# A nanobody against 4-hydroxybenzoyl-CoA thioesterase, one variant at a time

The target is a 4-hydroxybenzoyl-CoA thioesterase from Bacillales; the binder is a nanobody, and each chain is numbered sequentially from its first residue.

Target sequence: MVVEYSFRVKWGNTDAAGIVFYPNFYKWMDEATHEYFTAIAFPSSTLFVEQQVGTPLLEANCQFKSPLFFEDQVTVRSVVVELHQKVFKISHTFLRNEKLIAEGFEIRAWTSFKEKPKAYPIPDQVREKMMPKETLNR

Starting binder, the first parent sequence: EVQLVESGGGLVQPGGSLRLSCAASDYLDSRTVMGWYRQAPGKGREFVAAINYDGITNYADSVKGRFTISRDNSKNTVYLQMNSLRAEDTAVYYCAAFSLSGSFTSYWGQGTQVTVSS

Structure prediction before any mutation:
């Protein structure tokens, strides 16, 4: 499933040179992952409240292709590209007017917080929303 | 970074009521879940109730129907209304905040004693 997250670059996202300061890309990838979970019907805060489950970050990477400036309108396109037993990799593509700005990914674990944090297998109902069986089988 | 300040604990008779409050020292965004946990003497810390920014709640089975969690986002405060208190509710009650950003971060209050005794 592909999910889009759109935002406008704010003044506070830019550095002294007028260019977006790179940690904001990681902030936006984190936000995009939460939007992804909302779109697949598992909003992160509801999931945590009801099941004491979350998807903490294990690894993040971003390759910067073009700068962003104040008031740029950005779309982040997100898709799960690897789906393992307890872990998934989600890809994030940053676009401005359909042009590639940056590419990145996050690796996250399906984790219970009922006690000491511990990774568990991703439930079938969640896996199906990320990568439907007809897609995986074909 | 975030400090949680709890109040409202005390001594109460069985069947009585208490209201706990927990104020956060800093802004808590929509990705923060607030909750209450408790620890009785000689036991591990156990979940009591949780609430997200949008008001979705969950309760431990042992407190359903007797306890109500609520939050005031404008005051960064969460409440636990405890009714029909029983001796087994005697514990130190901890406020917790869980940031669901990045690798997840938890913040804990110092705890407030609730004692239910005749």
């Amino acid at each position: 499933m592909v999910v889009e997250y759109s935002f406008r670059v704010k003044w506070g996202n830019t550095d002294a040179a007028g260019i977006v300061f790179y940690p904001n890309f990681y902030k936006w990838m984190d936000e995009a992952t939460h939007e992804y979970f909302t779109a697949i019907a598992f909003p992160s805060s509801t999931l945590f409240v009801e099941q004491q489950v979350g998807t903490p970050l294990l690894e993040a990477n971003c390759q910067f292709k073009s700068p962003l400036f104040f008031e740029d309108q950005v779309t982040v396109r997100s898709v799960v590209v690897e789906l393992h037993q307890k872990v998934f990799k989600i890809s994030h593509t940053f676009l401005r007017n359909e042009k590639l700005i940056a590419e990145g990914f996050e690796i996250r674990a399906w984790t219970s917080f009922k006690e000491k944090p511990k990774a568990y297998p991703i439930p079938d109902q969640v896996r199906e929303k990320m990568m439907p069986k007809e897609t995986l089988n074909r | 970074e975030v400090q949680l300040v709890e109040s409202g604990g005390g001594l109460v008779q069985p069947g009585g009521s208490l209201r706990l409050s927990c104020a956060a020292s800093d802004y808590l965004d929509s990705r923060t879940v607030m909750g209450w946990y408790r620890q009785a003497p000689g036991k591990g810390r156990e979940f009591v109730a949780a609430i997200n920014y949008d008001g979705i709640t969950n309760y431990a089975d042992s407190v359903k129907g007797r306890f109500t969690i609520s939050r005031d986002n404008s005051k960064n405060t969460v409440y636990l209304q405890m009714n029909s208190l029983r001796a087994e509710d005697t514990a130190v009650y901890y406020c917790a905040a869980f940031s669901l950003s990045g690798s997840f971060t938890s913040y804990w209050g110092q705890g407030t004693q609730v004692t239910v005794s005749s």

Every structure and every binding outcome below is computed; nothing here has been measured.

## The three CDR loops around target residues H34 to V49

What happens when the binder takes S30V in CDR1, A50S in CDR2 and L100H in CDR3 together?

Result: This variant is a far poorer predicted binder, so the parent sequence stays as it is. In the parent, S30 and A50 make only slight contact with target residues S45 and V49. L100 does more: its backbone hydrogen-bonds to target H34, and its side chain rests against S44, S45 and F48. With all three mutations, the model no longer places the binder reliably. Histidine is more polar than leucine, which may suit the contact with F48 poorly, but the three changes are not separated.

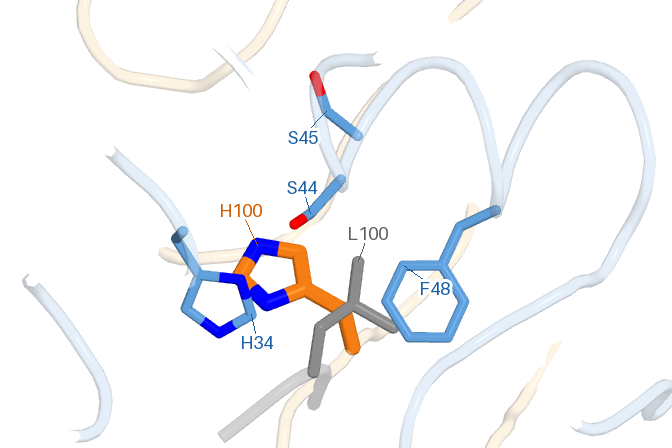
Close-up of L100H with target residues H34, S44, S45 and F48; the old side chain is gray, the new one orange and the target blue. Here and below, any dashes link polar atoms that lie close in one sampled model; a bond that most other predictions lack is treated as absent in the text.

How does the binder respond to R31Y in CDR1, N52S in CDR2 and L100I in CDR3?

Result: The modelled interaction gets stronger, and all three mutations are carried forward. R31 forms a salt bridge with target D30 and lies against H34; Y31 gives up the salt bridge but keeps H34. N52 hydrogen-bonds to target S45 and T46, while S52 only grazes S45 and V49. I100 keeps everything L100 had. Since the recorded contacts mostly shrink, they do not explain the gain, and no single mutation can be credited with it.

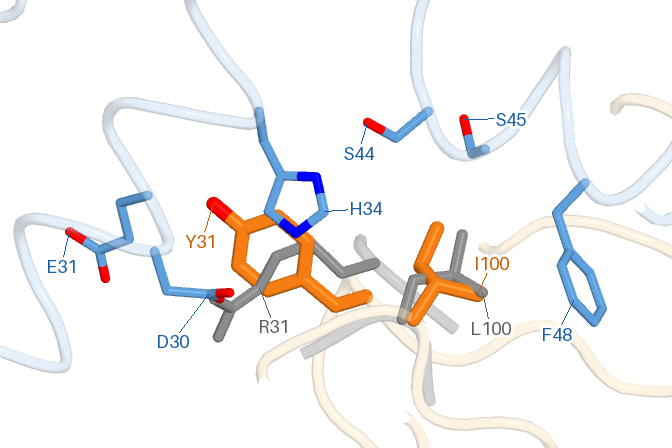
Close-up of L100I and R31Y with target residues D30, E31, H34, S44, S45 and F48.

What do T57E in CDR2, F98L in CDR3 and I100V in CDR3 do as a set?

Result: The variant ranks far worse, and the parent sequence is kept. T57 lightly touches target V49, F98 lies on F48, and I100 holds H34 through its backbone while covering S44, S45 and F48. None of these contacts can be relied on in the variant, whose placement is uncertain. One possible reason is that E57 brings a negative charge close to nonpolar V49, though F98L also removes an aromatic ring, and the set cannot tell them apart.

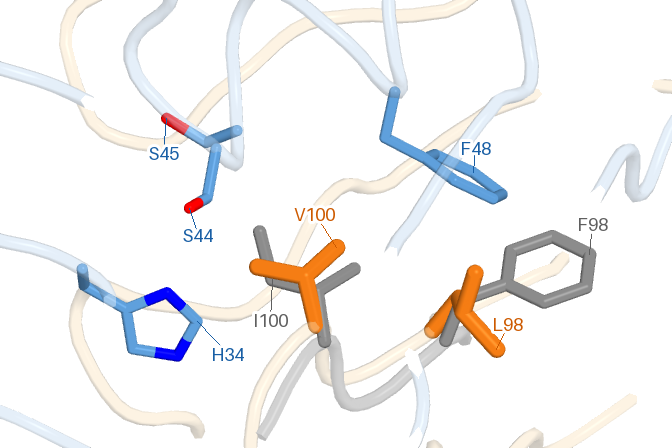
Close-up of I100V and F98L with target residues H34, S44, S45 and F48.

## CDR2 and its neighbours near target residues V49 to Q52

What does A50L, a single mutation in CDR2, change?

Result: The modelled interface improves, and L50 joins the parent sequence. A50 is small and hardly reaches target V49. L50 settles against both V49 and Q52. Because this mutation is made alone, the gain belongs to it, probably because the larger nonpolar side chain covers more of V49.

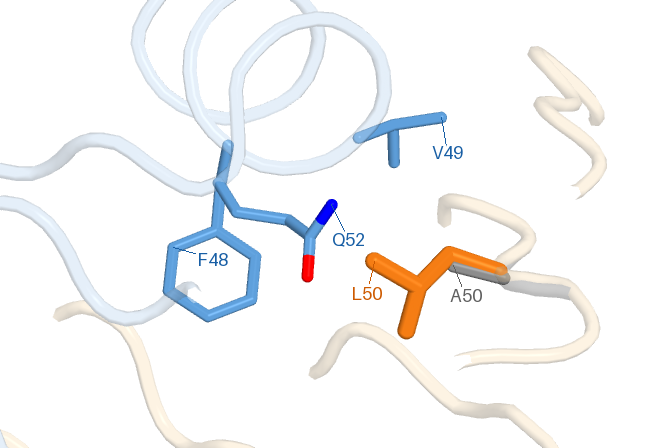
Close-up of A50L with target residues F48, V49 and Q52.

Can the binder take Y31T in CDR1, S52N in CDR2 and F104Q in CDR3 at once?

Result: The combination is predicted to be strongly deleterious, and none of it is kept. In the parent, Y31 lies against target E31 and H34, and S52 makes slight contact with S45 and V49. F104 has the broadest reach, touching F48, G54, T55, P56 and F113. The variant has no dependable placement. Glutamine is polar and lacks an aromatic ring, so it is a plausible weak point among the nonpolar residues F48, P56 and F113, but the other two mutations may share the blame.

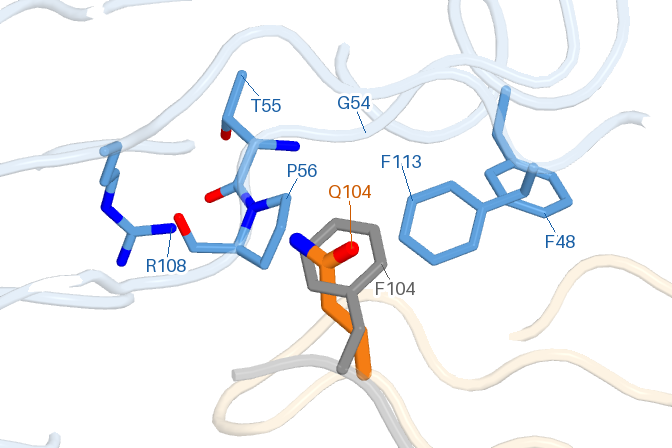
Close-up of F104Q with target residues F48, G54, T55, P56, R108 and F113.

What does N58L, a single mutation in CDR2, do?

Result: The mutation is predicted to be neutral, and the parent sequence keeps N58. The N58 side chain hydrogen-bonds to the backbone of target V49 and rests on V49 and E50. L58 cannot make that hydrogen bond, and it only brushes V49, E50 and Q52. The prediction therefore does not appear to depend on this hydrogen bond.

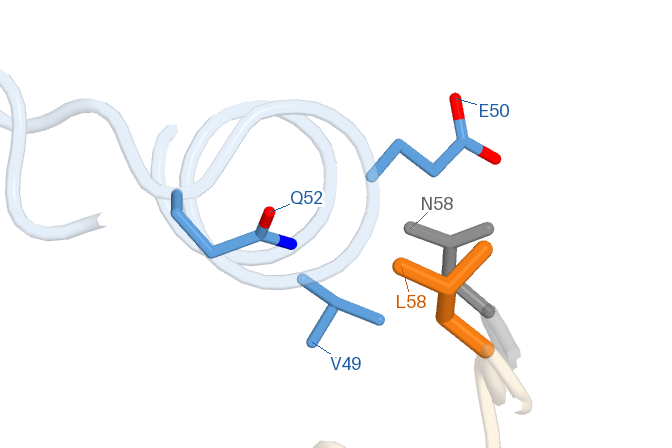
Close-up of N58L with target residues V49, E50 and Q52.

## The CDR3 tip near target residues T55 to F113

What follows from combining N58G in CDR2 with S103L and F104Y in CDR3?

Result: This variant is a better predicted binder, and all three mutations enter the parent sequence. G58 leaves only a slight contact with target V49. L103 lies on L57, where S103 had merely grazed P56 and L57. Y104 keeps every contact of F104 and adds a side-chain hydrogen bond to the backbone of T55. Elsewhere, the Y37 side chain gains a hydrogen bond to the backbone of F113, and F47 gains packing and a backbone-to-backbone hydrogen bond with K114. Y31 loses E31, and L50 loses Q52. The hydroxyl that tyrosine adds may help, but the gain belongs to the set.

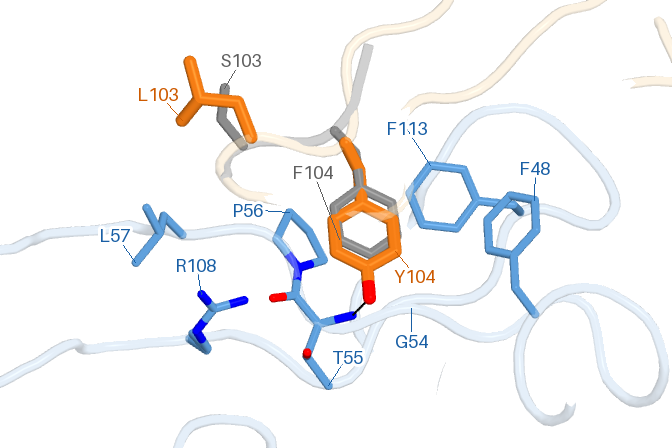
Close-up of F104Y and S103L with target residues F48, G54, T55, P56, L57, R108 and F113.

How do V33I in CDR1, F98W in CDR3 and I100T in CDR3 fare together?

Result: The modelled interaction gets weaker, and the parent sequence stands. I33 keeps V33's contacts with target F48 and V49 and adds S45. W98 still covers F48 and F113, as F98 did. T100 keeps the backbone hydrogen bond to H34 and the contact with F48 but loses S44. Threonine is smaller and more polar than isoleucine, which may account for part of the drop, though the mutations are not tested separately here.

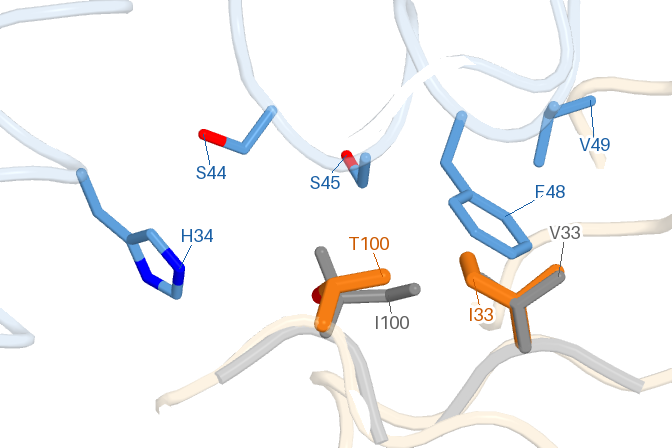
Close-up of I100T and V33I with target residues H34, S44, S45, F48 and V49.

What is the effect of G58V in CDR2 with L103I and Y104Q in CDR3?

Result: The variant ranks far worse, and nothing is carried forward. The parent has G58 just touching target V49, L103 against L57, and Y104 spread over F48, G54, T55, P56 and F113 with its hydrogen bond to the T55 backbone. The variant's position on the target is not trustworthy. Q104 again replaces an aromatic ring with a polar chain, a likely but unproven cause.

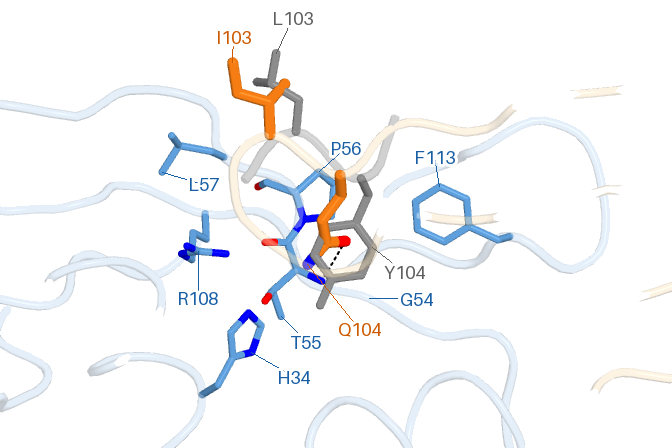
Close-up of Y104Q and L103I with target residues H34, G54, T55, P56, L57, R108 and F113.

And what does L103I in CDR3 do alone?

Result: It is predicted to be neutral, so the parent sequence retains L103. L103 rests firmly on target L57, whereas I103 makes only light contact with P56 and L57. Leucine and isoleucine are equally large and both nonpolar, which may be why the looser contact costs nothing noticeable.

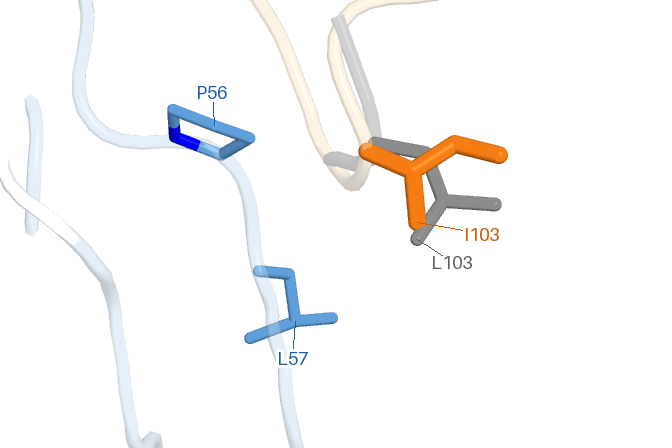
Close-up of L103I with target residues P56 and L57.

What becomes of the interface with G58N in CDR2 and G102P and Y104F in CDR3?

Result: The modelled interface deteriorates badly, and the parent sequence is unchanged. N58 does gain side-chain hydrogen bonds to the backbone of target V49 and E50. P102 keeps the backbone pairing with L57 and touches D30, but loses the backbone hydrogen bond to D30 that G102 makes. F104 covers the same residues as Y104 yet, lacking the hydroxyl, cannot hydrogen-bond to T55. The contacts of Y37 with F113 and of F47 with K114 also vanish. These losses fit the result without showing which mutation drives it.

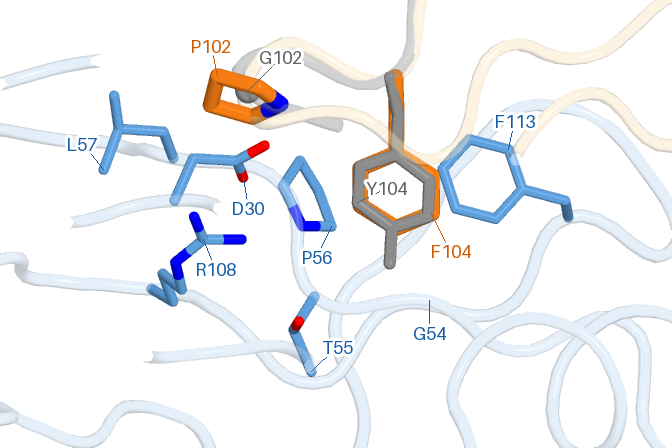
Close-up of Y104F and G102P with target residues D30, G54, T55, P56, L57, R108 and F113.

## The loop centres facing target residues D30 to V49

Does S101N in CDR3 alter the prediction?

Result: The variant ranks about level with the parent sequence, which keeps S101. Both S101 and N101 make only slight contact with target D30 and H34. Both side chains are polar and uncharged, consistent with the lack of change.

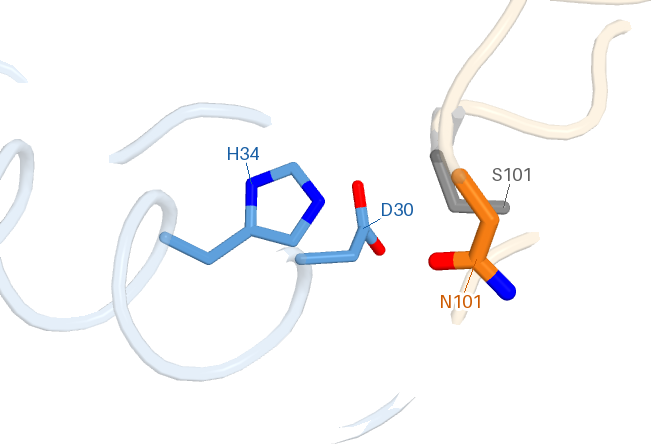
Close-up of S101N with target residues D30 and H34.

What do V33I in CDR1, S52Y in CDR2 and Y104T in CDR3 bring about?

Result: This is a far poorer predicted binder, and the parent sequence remains. There, V33 lies on target F48 and V49, S52 barely meets V49, and Y104 makes its wide contact from F48 to F113. The model cannot settle the variant on the site. Threonine is much smaller than tyrosine and has no ring, so T104 may leave that area uncovered, but I33 and Y52 are not excluded.

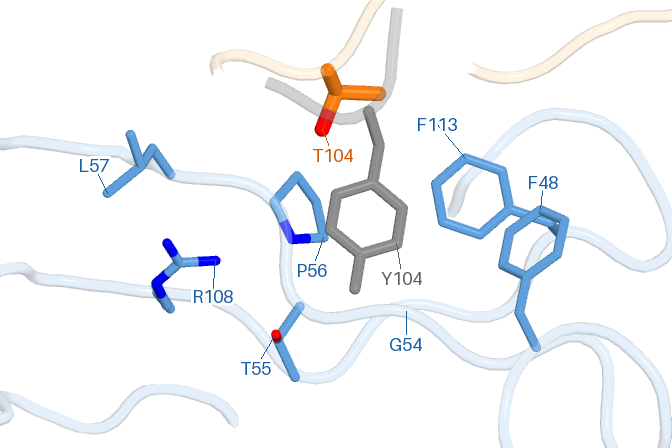
Close-up of Y104T, with the variant laid onto the earlier design's pose, and target residues F48, G54, T55, P56, L57, R108 and F113.

What about S52F in CDR2 with I100V and Y104F in CDR3?

Result: The combination is predicted to be highly deleterious and is dropped. It changes S52, which hardly contacts target V49; I100, which holds H34 by its backbone and covers S44 and F48; and Y104, with its hydrogen bond to T55. The variant's placement is unreliable, so its contacts cannot explain the drop. F52 is much larger than serine and may not fit, but that is only a guess.

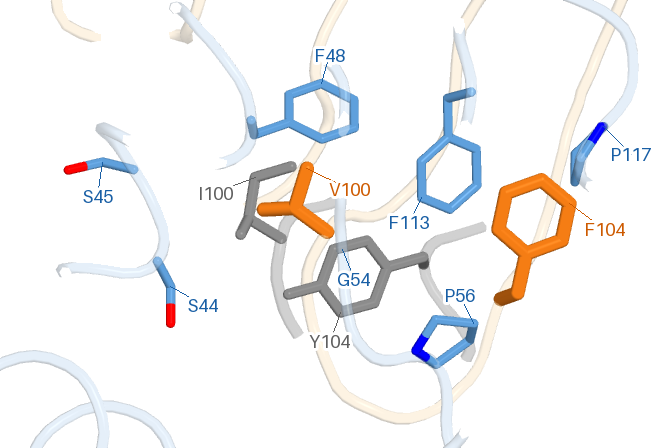
Close-up of Y104F and I100V with target residues S44, S45, F48, G54, P56, F113 and P117.

What does V33W in CDR1 do by itself?

Result: The modelled interaction gets much weaker, and V33 stays. W33 still covers target F48 and V49 and even adds S45, while S101 gains a hydrogen bond to D30. Against that, Y31 loses its contact with H34. Tryptophan is far bulkier than valine and may disturb its surroundings; the added contacts clearly do not rescue the prediction.

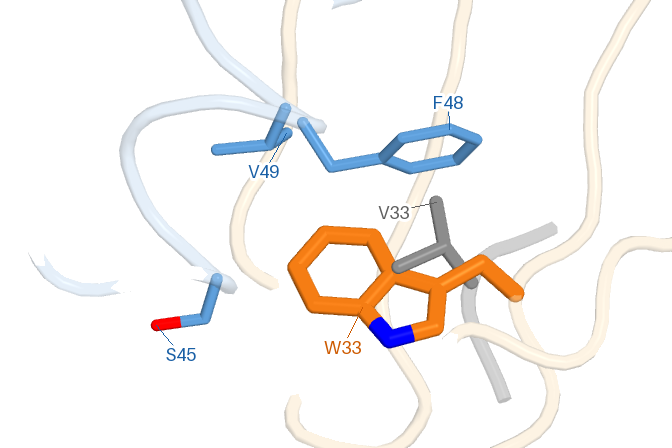
Close-up of V33W with target residues S45, F48 and V49.

And I100V in CDR3, made alone?

Result: It makes no real difference, and the parent sequence keeps I100. V100 retains the backbone hydrogen bond to target H34 and the contacts with S44 and F48. Valine is slightly smaller but equally nonpolar, which seems to suffice.

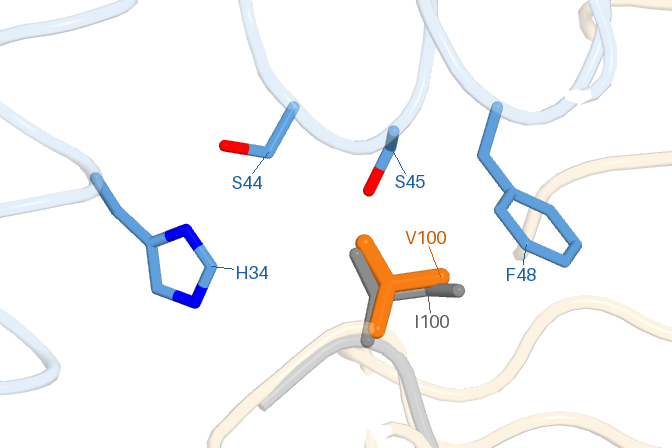
Close-up of I100V with target residues H34, S44, S45 and F48.

## The whole interface

The best design overall is the one with N58G, S103L and F104Y added to R31Y, N52S, L100I and A50L. It is a far better predicted binder than the starting design.

Final binder sequence: EVQLVESGGGLVQPGGSLRLSCAASDYLDSYTVMGWYRQAPGKGREFVALISYDGITGYADSVKGRFTISRDNSKNTVYLQMNSLRAEDTAVYYCAAFSISGLYTSYWGQGTQVTVSS

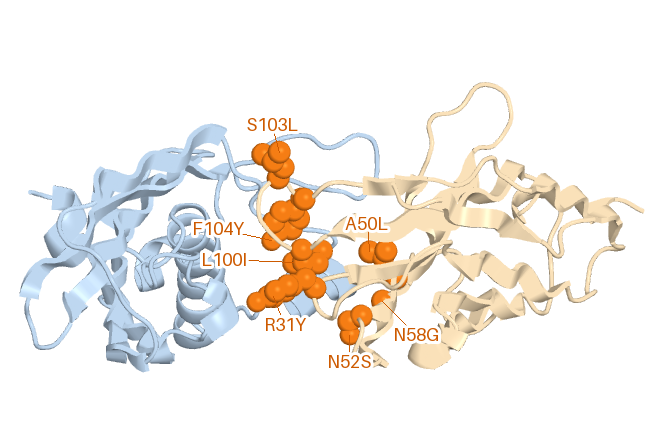
The whole final complex, with the target in pale blue, the binder in pale orange and the side chains that differ from the start as orange spheres.

## What this target wants from a binder

The predictions favor a largely nonpolar binder surface against target F48 and V49, extended by CDR3 towards L57 and F113.

Position 104 has the widest reach, and an aromatic side chain is favored there. Every variant with glutamine or threonine at 104 falls far behind, though always alongside other mutations. Phenylalanine serves in the earlier parents and tyrosine in the best design; returning to phenylalanine appears only in losing combinations, so its own cost is unknown.

Position 50 gives the clearest gain: leucine beats alanine when changed alone. Position 33 favors valine over bulky tryptophan, also tested alone, while isoleucine there remains unresolved. At position 100, isoleucine and valine are nearly interchangeable; histidine and threonine occur only in losing sets. Phenylalanine at 98 is the safe choice, since leucine and tryptophan have been tried only in sets that lose.

Some positions are forgiving. Leucine or isoleucine works at 103, serine or asparagine at 101, and asparagine could become leucine at 58 in an earlier parent without a clear change. Glycine at 58, tyrosine at 31 and serine at 52 arrive within winning sets, so their separate value is uncertain. Glycine at 102 supports backbone hydrogen bonds to target D30 and L57, and proline there appears only in a losing set.

The predictions advise against polar replacements for the aromatic residue at 104 and against excess bulk at 33. They also caution against judging a mutation by its contacts alone: losing a salt bridge accompanied one gain, and adding contacts did not save V33W.